Engineer: A tryptophan sits on one of the helices in the binding site of our target, a bacterial DUF2203 domain-containing protein.

The target sequence is: MDEERIFTLAEAQSLLPRLRTLLEELSQEWKRISALNPEIQKARDNASLNGYSKFGVEYVESVSHLMSLIHEIKDMGVLLKDADKGLCDFPYIKGGRMVYLCWQLGEDRIGYWHDVETGFAGREPLEESDK

Our starting minibinder, 82 residues long, is: GDEERLRIMKALLRLIVRLQRQASRFRAEYIRKGELTDAMNNKFLDVLDGFGIVFAEVVRQAHEDLGVDPKELIAQVYREAN

Computed backbone of the complex, before any changes:
Amino acid sequence: MDEERIFTLAEAQSLLPRLRTLLEELSQEWKRISALNPEIQKARDNASLNGYSKFGVEYVESVSHLMSLIHEIKDMGVLLKDADKGLCDFPYIKGGRMVYLCWQLGEDRIGYWHDVETGFAGREPLEESDK
Amino acid sequence: GDEERLRIMKALLRLIVRLQRQASRFRAEYIRKGELTDAMNNKFLDVLDGFGIVFAEVVRQAHEDLGVDPKELIAQVYREAN
């Protein structure tokens, strides 16, 4: 996607059910990958264990699924900023300028925005005129 | 047999190369757009590091168990992983 998708608030809100599912699966796959790294290292260091085929295959399967989840989020035009927190930004025009709608997994709805430069730490509540 | 085992190992190695390329392309796109955060960069790098570990282990076992030349196997895998 070479062009950045611009969202209305309603369009971005409509994606949240799917995004929640994708981000929850992403978190699960990331946990599997993190758990498998030490086991792959142990199997390599201890040749008497026949663990490489099991852990290596599981690792590749988990990363394959992880990449497909990231790809789907990217195809929506959504900017994944932190996979662990499920932090997503949506390009949005506010008062004639580009900002990001900001949403994090666990939040009920998209309720915040921030300037391109300030990120999550600088997010501010949406105004009634945005709703 | 040994031929079937080698075929399966090569298939796994080709898949690893394709996934490594996909992860690298996603990371490169984030860089090009100026959108790569430290949190996402760390995730991409962790994934790429794990590929290196799994790839090297499969190549080592193909050499030790099946007598395959590692350099020839690696070259073949990269040629075939489109």
């Amino acid at each position: 996607m070479d062009e950045e998708r611009i969202f209305t608030l309603a369009e971005a809100q409509s994606l949240l059910p799917r995004l929640r599912t994708l981000l929850e699966e992403l978190s699960q796959e990331w946990k599997r990958i993190s758990a498998l790294n030490p086991e792959i290292q142990k199997a390599r260091d201890n040749a008497s264990l026949n663990g490489y085929s099991k852990f290596g295959v599981e690792y590749v399967e988990s990363v394959s699924h992880l990449m497909s989840l990231i790809h789907e989020i990217k195809d929506m035009g959504v900017l994944l900023k932190d996979a662990d927190k499920g932090l997503c930004d949506f390009p949005y025009i506010k008062g004639g300028r580009m900002v990001y709608l900001c949403w994090q997994l666990g939040e009920d709805r998209i309720g915040y925005w921030h300037d391109v430069e300030t990120g999550f730490a600088g997010r501010e509540p949406l105004e009634e005129s945005d709703k | 047999g040994d031929e079937e085992r080698l075929r399966i190992m090569k298939a796994l190695l080709r898949l690893i190369v394709r996934l490594q390329r996909q992860a690298s392309r996603f990371r490169a796109e984030y860089i090009r757009k100026g959108e790569l955060t430290d949190a996402m960069n760390n995730k991409f790098l962790d994934v790429l590091d794990g590929f290196g570990i799994v790839f090297a282990e499969v190549v080592r076992q193909a050499h030790e168990d099946l007598g395959v030349d590692p350099k020839e196997l690696i070259a073949q895998v990269y040629r075939e992983a489109n």

How do they meet?

Analyst: Every structure and binding outcome here is computed, not measured. The binder's helix 1 lies along target V60, S64, M67 and K74, and the following loop meets target L79 and K81. Helix 2 runs back past that tryptophan, W30, toward target Y59 and Y52. Each mutant is compared with the reference, the best design so far.

Engineer: Is G to F at position 50 predicted to leave affinity intact?

Analyst: No, predicted affinity drops. This helix 2 glycine only grazes target Y59. The mutant cannot be placed reliably on the target, so there are no new contacts to explain the loss. The start remains the reference.

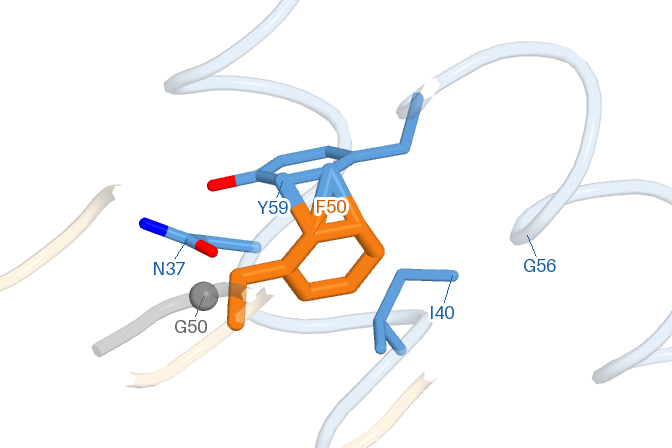
G to F at binder position 50, with the old side chain gray, the new one orange, and target N37, I40, G56 and Y59 blue. In every panel, a dashed line is a polar contact in that particular model; the discussion ignores those that don't recur across predictions.

Engineer: With K to L at position 43, should the binder hold on as well as before?

Analyst: Yes, and it is predicted to hold far better. The helix 2 lysine rests against target W30 and forms a salt bridge with target D84. Leucine gives up the bridge but keeps the tryptophan contact, suggesting that this spot prefers a nonpolar side chain. Binder D46 also gains hydrogen bonds to target W30 and S34. This mutant becomes the reference.

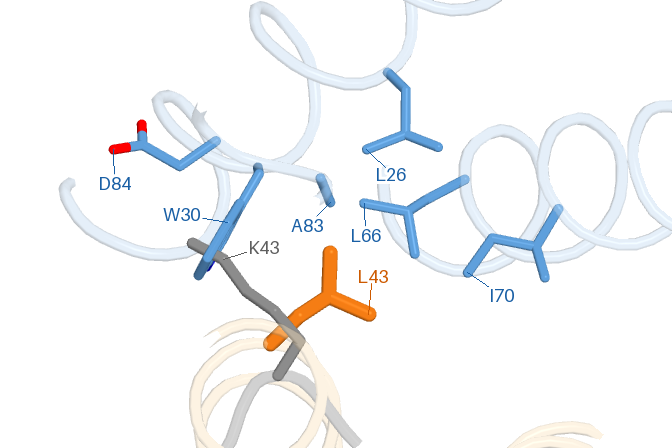
K to L at binder position 43, with target W30, L66, I70 and D84.

Engineer: Is the mutant with G to L at position 50 a worse binder than the reference?

Analyst: Yes, it is predicted to be worse. Leucine contacts target N37 and Y59, but the glycine's backbone hydrogen bond to Y59 disappears, as do the bonds from binder D46 to target W30 and S34. The leucine may disturb how helix 2 sits, and it is not kept.

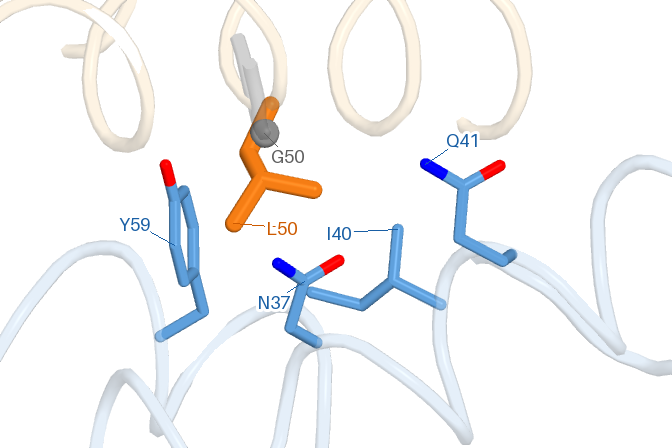
G to L at binder position 50, with target N37, I40, Q41 and Y59.

Engineer: Is E to V at position 35 expected to keep, gain or lose binding?

Analyst: It is expected to gain a great deal. This loop glutamate lies near target E4, another negative charge, whereas valine settles against target L79. Relief of that repulsion, together with nonpolar contact, plausibly explains the gain, even though binder D46 loses its hydrogen bonds. The valine joins L43 in the reference.

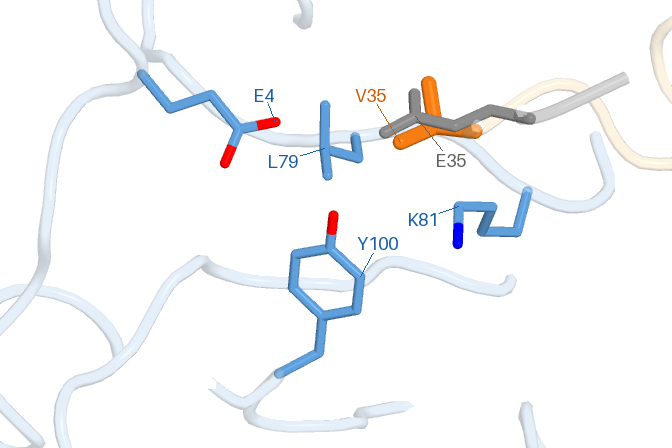
E to V at binder position 35, with target E4, L79, K81 and Y100.

Engineer: Could A to K at position 39 give a tighter hold?

Analyst: No, the modelled hold stays similar. Both residues touch target D82 from helix 2, and no salt bridge appears despite the opposite charges. Alanine stays.

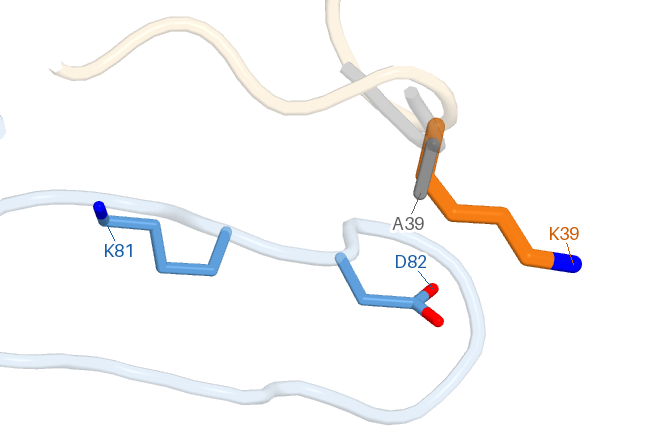
A to K at binder position 39, with target K81 and D82.

Engineer: What does F to L at position 51 do to the strength of the complex?

Analyst: It is predicted to strengthen it. The helix 2 phenylalanine contacts target Y59, V60 and V63, and leucine keeps Y59 and V63. Meanwhile binder V54 reaches target V60, binder L19 reaches target V63, and binder D46 hydrogen-bonds to target N37. The smaller side chain may let its neighbours fit more closely. The reference now carries L43, V35 and L51.

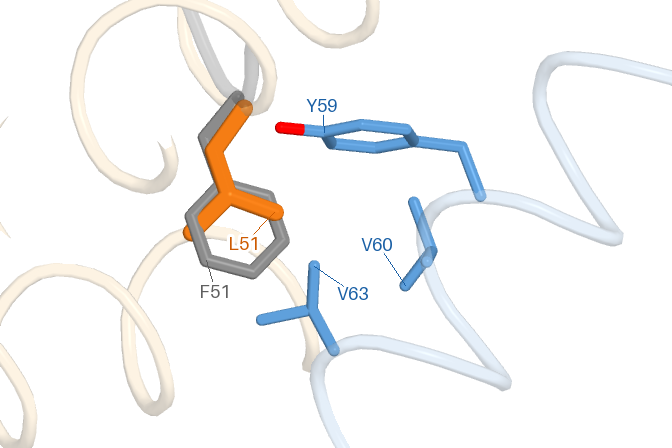
F to L at binder position 51, with target Y59, V60 and V63.

Engineer: Does R to W at position 32 leave affinity intact?

Analyst: Yes, computed affinity is about the same. The helix 1 arginine has no lasting contact with the target, and tryptophan merely brushes target D2. The reference stands.

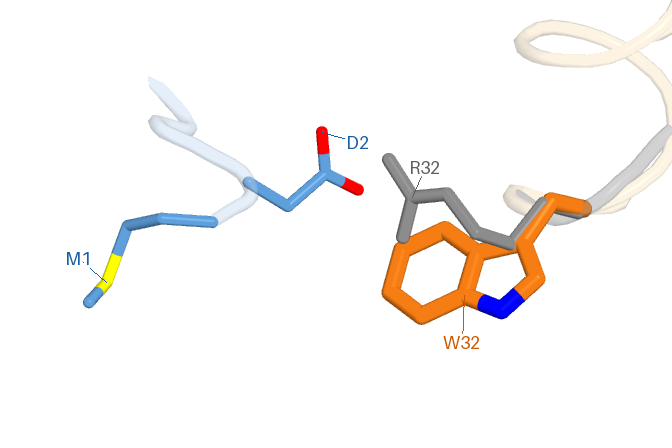
R to W at binder position 32, with target M1 and D2.

Engineer: With R to L at position 32, does the binder still hold on as well?

Analyst: Yes, just as well in the prediction. Neither residue engages the target steadily, although binder V35 gains contact with target Y100. Position 32 seems peripheral, and arginine stays.

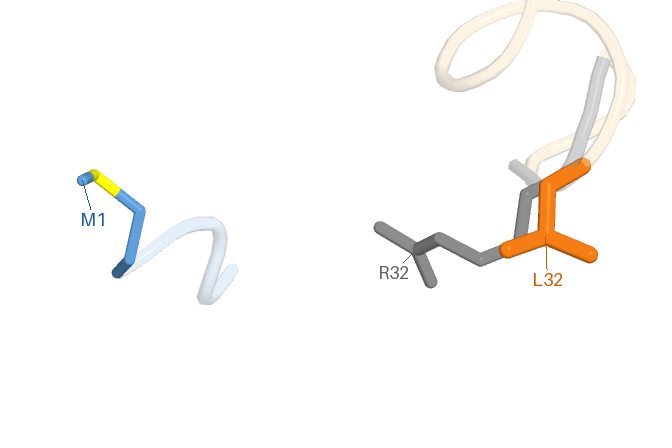
R to L at binder position 32, with target M1.

Engineer: Does D to T at position 46 make a worse binder than the reference?

Analyst: No, their predicted binding is comparable. Both residues lean on target W30 from helix 2. The hydrogen bond to target N37 gives way to a backbone hydrogen bond with target Y59, and binder D49 gains one to target Q41. These exchanges may balance out. Aspartate is retained.

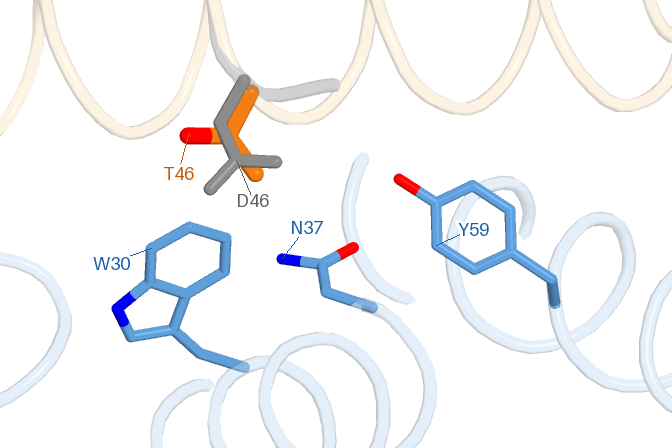
D to T at binder position 46, with target W30, N37 and Y59.

Engineer: Should I expect Q to M at position 61 to keep, gain or lose binding?

Analyst: Expect it to keep binding. The helix 2 glutamine lies against target G51 and Y52 and hydrogen-bonds to the Y52 backbone. Methionine preserves the packing without the bond, which therefore seems dispensable. The reference is unchanged.

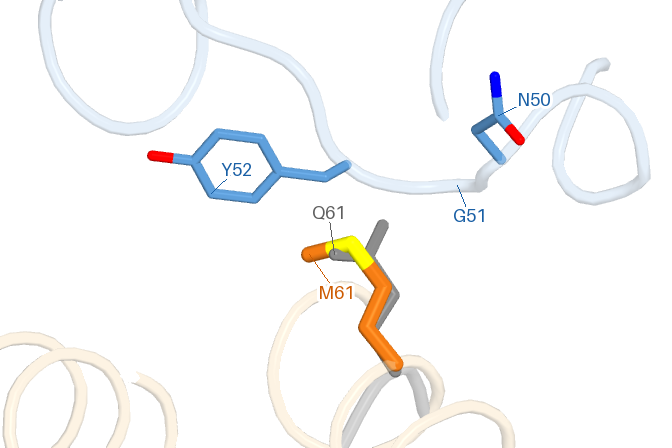
Q to M at binder position 61, with target N50, G51 and Y52.

Engineer: Could G to H at position 50 tighten the hold?

Analyst: No, the predicted hold is similar. Where glycine skims target I40 and Y59, histidine contacts both, reaches target N37 and hydrogen-bonds to target Q41. Size alone thus cannot explain the losses with phenylalanine and leucine. A polar partner may offset the cost of bulk, though the reference also differs between these mutants. Glycine stays.

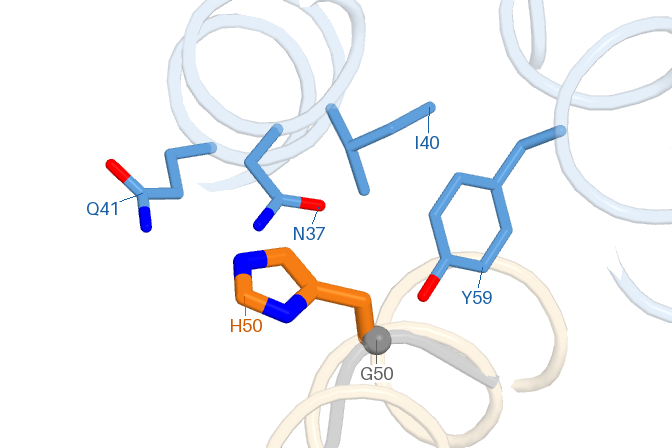
G to H at binder position 50, with target N37, I40, Q41 and Y59.

Engineer: How does L to P at position 15 affect the strength of the complex?

Analyst: Nothing notable is predicted. The helix 1 leucine sits against target V60, which proline hardly reaches. Binder L12 gains contact with target V57, while binder V58 and Q61 lose their packing against target Y52. Proline usually strains a helix, and the contacts do not explain why it is tolerated. Leucine remains.

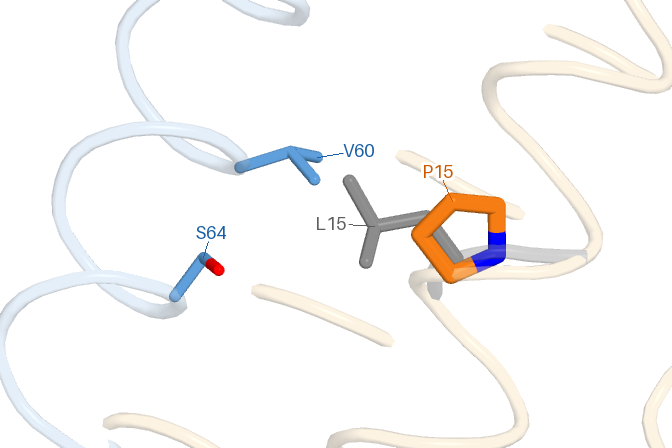
L to P at binder position 15, with target V60 and S64.

Engineer: Is affinity intact after Q to E at position 61?

Analyst: Yes, predicted affinity is intact. Glutamate has nearly the shape of glutamine and keeps both the contacts with target G51 and Y52 and the hydrogen bond to the Y52 backbone. The charge brings no evident benefit and is not carried forward.

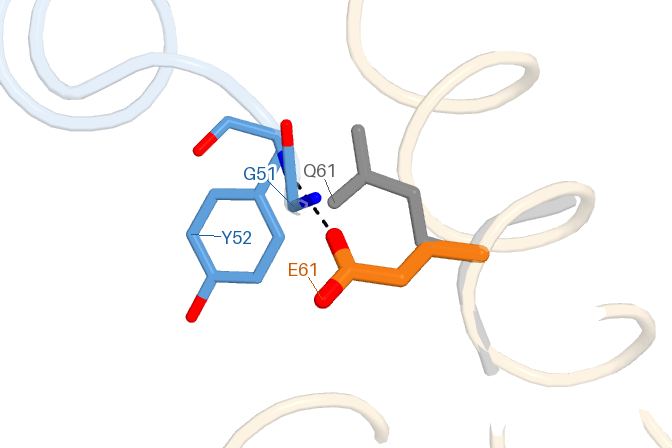
Q to E at binder position 61, with target G51 and Y52.

Engineer: Does the mutant with Q to F at position 61 still grip as well as the reference?

Analyst: Yes, its modelled grip is just as good. Phenylalanine stays against target Y52 but loses the hydrogen bond and the contact with target G51. Touching Y52 may be enough here. Glutamine stays.

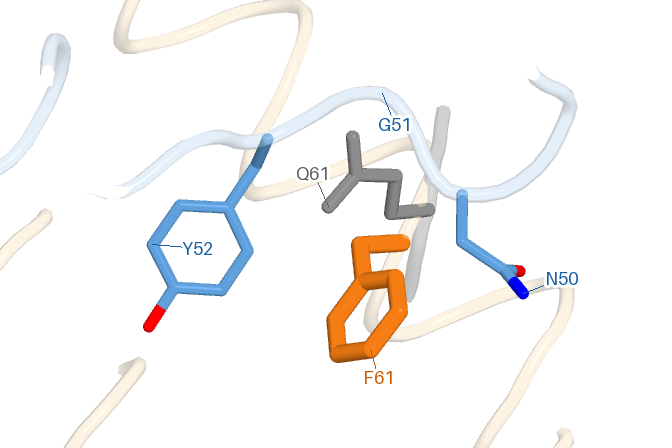
Q to F at binder position 61, with target N50, G51 and Y52.

Engineer: Is binding worse with E to I at position 29?

Analyst: No, it is predicted to be comparable. The helix 1 glutamate forms a salt bridge with target K74, which isoleucine only grazes. The bridge apparently adds little, perhaps because water competes for both charges. The reference keeps glutamate.

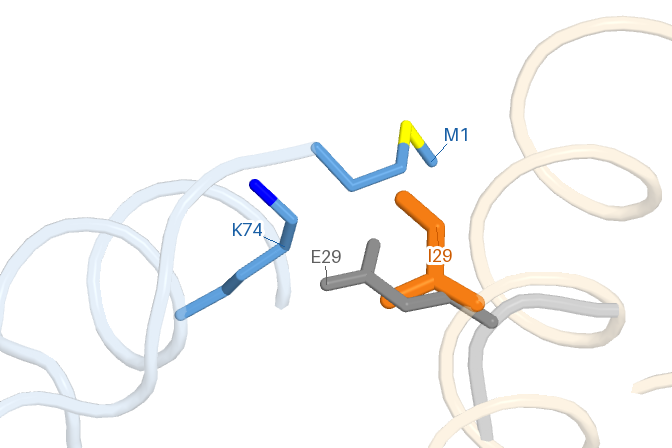
E to I at binder position 29, with target M1 and K74.

Engineer: Would E to D at position 57 keep, gain or lose binding?

Analyst: It is expected to keep it. The helix 2 glutamate rests on target Y52, while the shorter aspartate just skims target A43, G51 and Y52. A new salt bridge from binder D49 to target R44 may compensate. The edit is not kept.

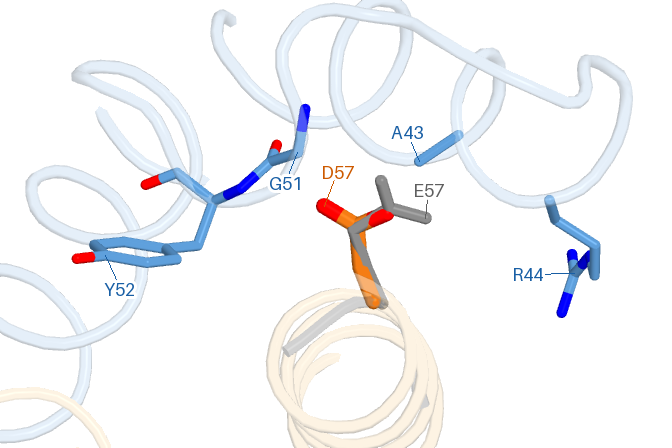
E to D at binder position 57, with target A43, R44, G51 and Y52.

Engineer: Might V to A at position 35 give a tighter hold?

Analyst: No, the computed hold stays similar. Alanine still reaches target L79 from the loop. This suggests that the earlier gain owes more to removing glutamate than to valine's particular shape. Valine remains.

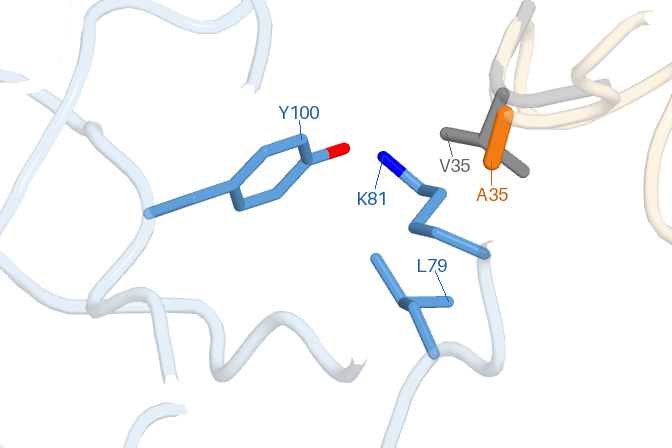
V to A at binder position 35, with target L79, K81 and Y100.

Engineer: What does Y to S at position 30 do to the strength of the complex?

Analyst: Its predicted strength hardly changes. The helix 1 tyrosine hydrogen-bonds to the backbone of target L80, whereas serine makes no lasting contact. Binder Q22 and F26 let go of target M67, but binder F44 picks up target M67 and I70, possibly offsetting the losses. Tyrosine stays.

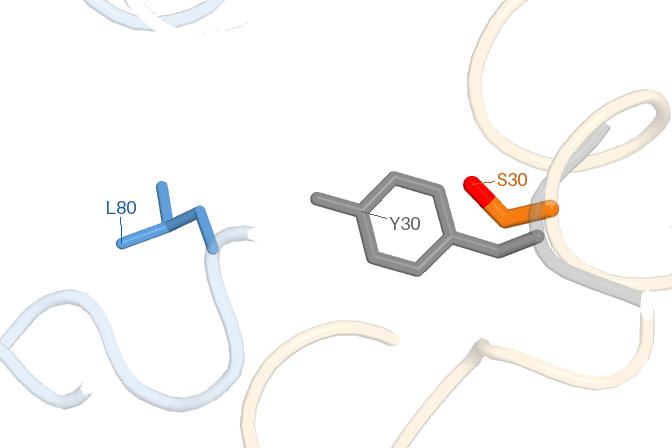
Y to S at binder position 30, with target L80.

Engineer: Which design ranks highest overall?

Analyst: The one combining K to L at position 43, E to V at position 35 and F to L at position 51. It is predicted to bind far better than the start, and its interface is modelled with confidence.

Its sequence is: GDEERLRIMKALLRLIVRLQRQASRFRAEYIRKGVLTDAMNNLFLDVLDGLGIVFAEVVRQAHEDLGVDPKELIAQVYREAN

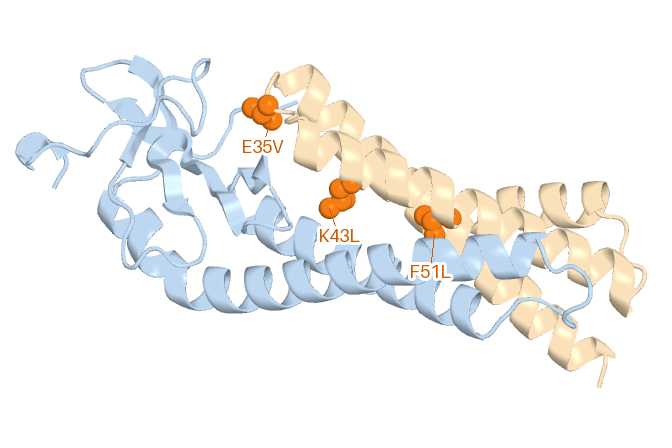
The whole final complex, with the target pale blue, the binder pale orange, and side chains that differ from the start as orange spheres.

Engineer: So what does this target want from a binder?

Analyst: The predictions favor a nonpolar face against the target's helices. That means leucine over lysine at binder position 43, beside target W30 and L66, and leucine over phenylalanine at position 51, beside target Y59 and V63. At loop position 35 they favor a small, uncharged residue, valine or alanine, against target L79.

The modelled interface also rests on binder L12, I16, L19 and F26 along the target helix from V60 to K74, binder T37 and M40 on the target strand around K81, and binder V47 and V54 against target V63 and I40. These positions are not varied, so their best side chains remain unknown. Binder positions 15, 29, 30, 32, 39, 46, 57 and 61 tolerate the edits tried without a predicted gain.

The predictions argue against a negative charge at binder position 35, near target E4, and against phenylalanine or leucine at position 50. There they favor keeping glycine, with the polar histidine a comparable alternative.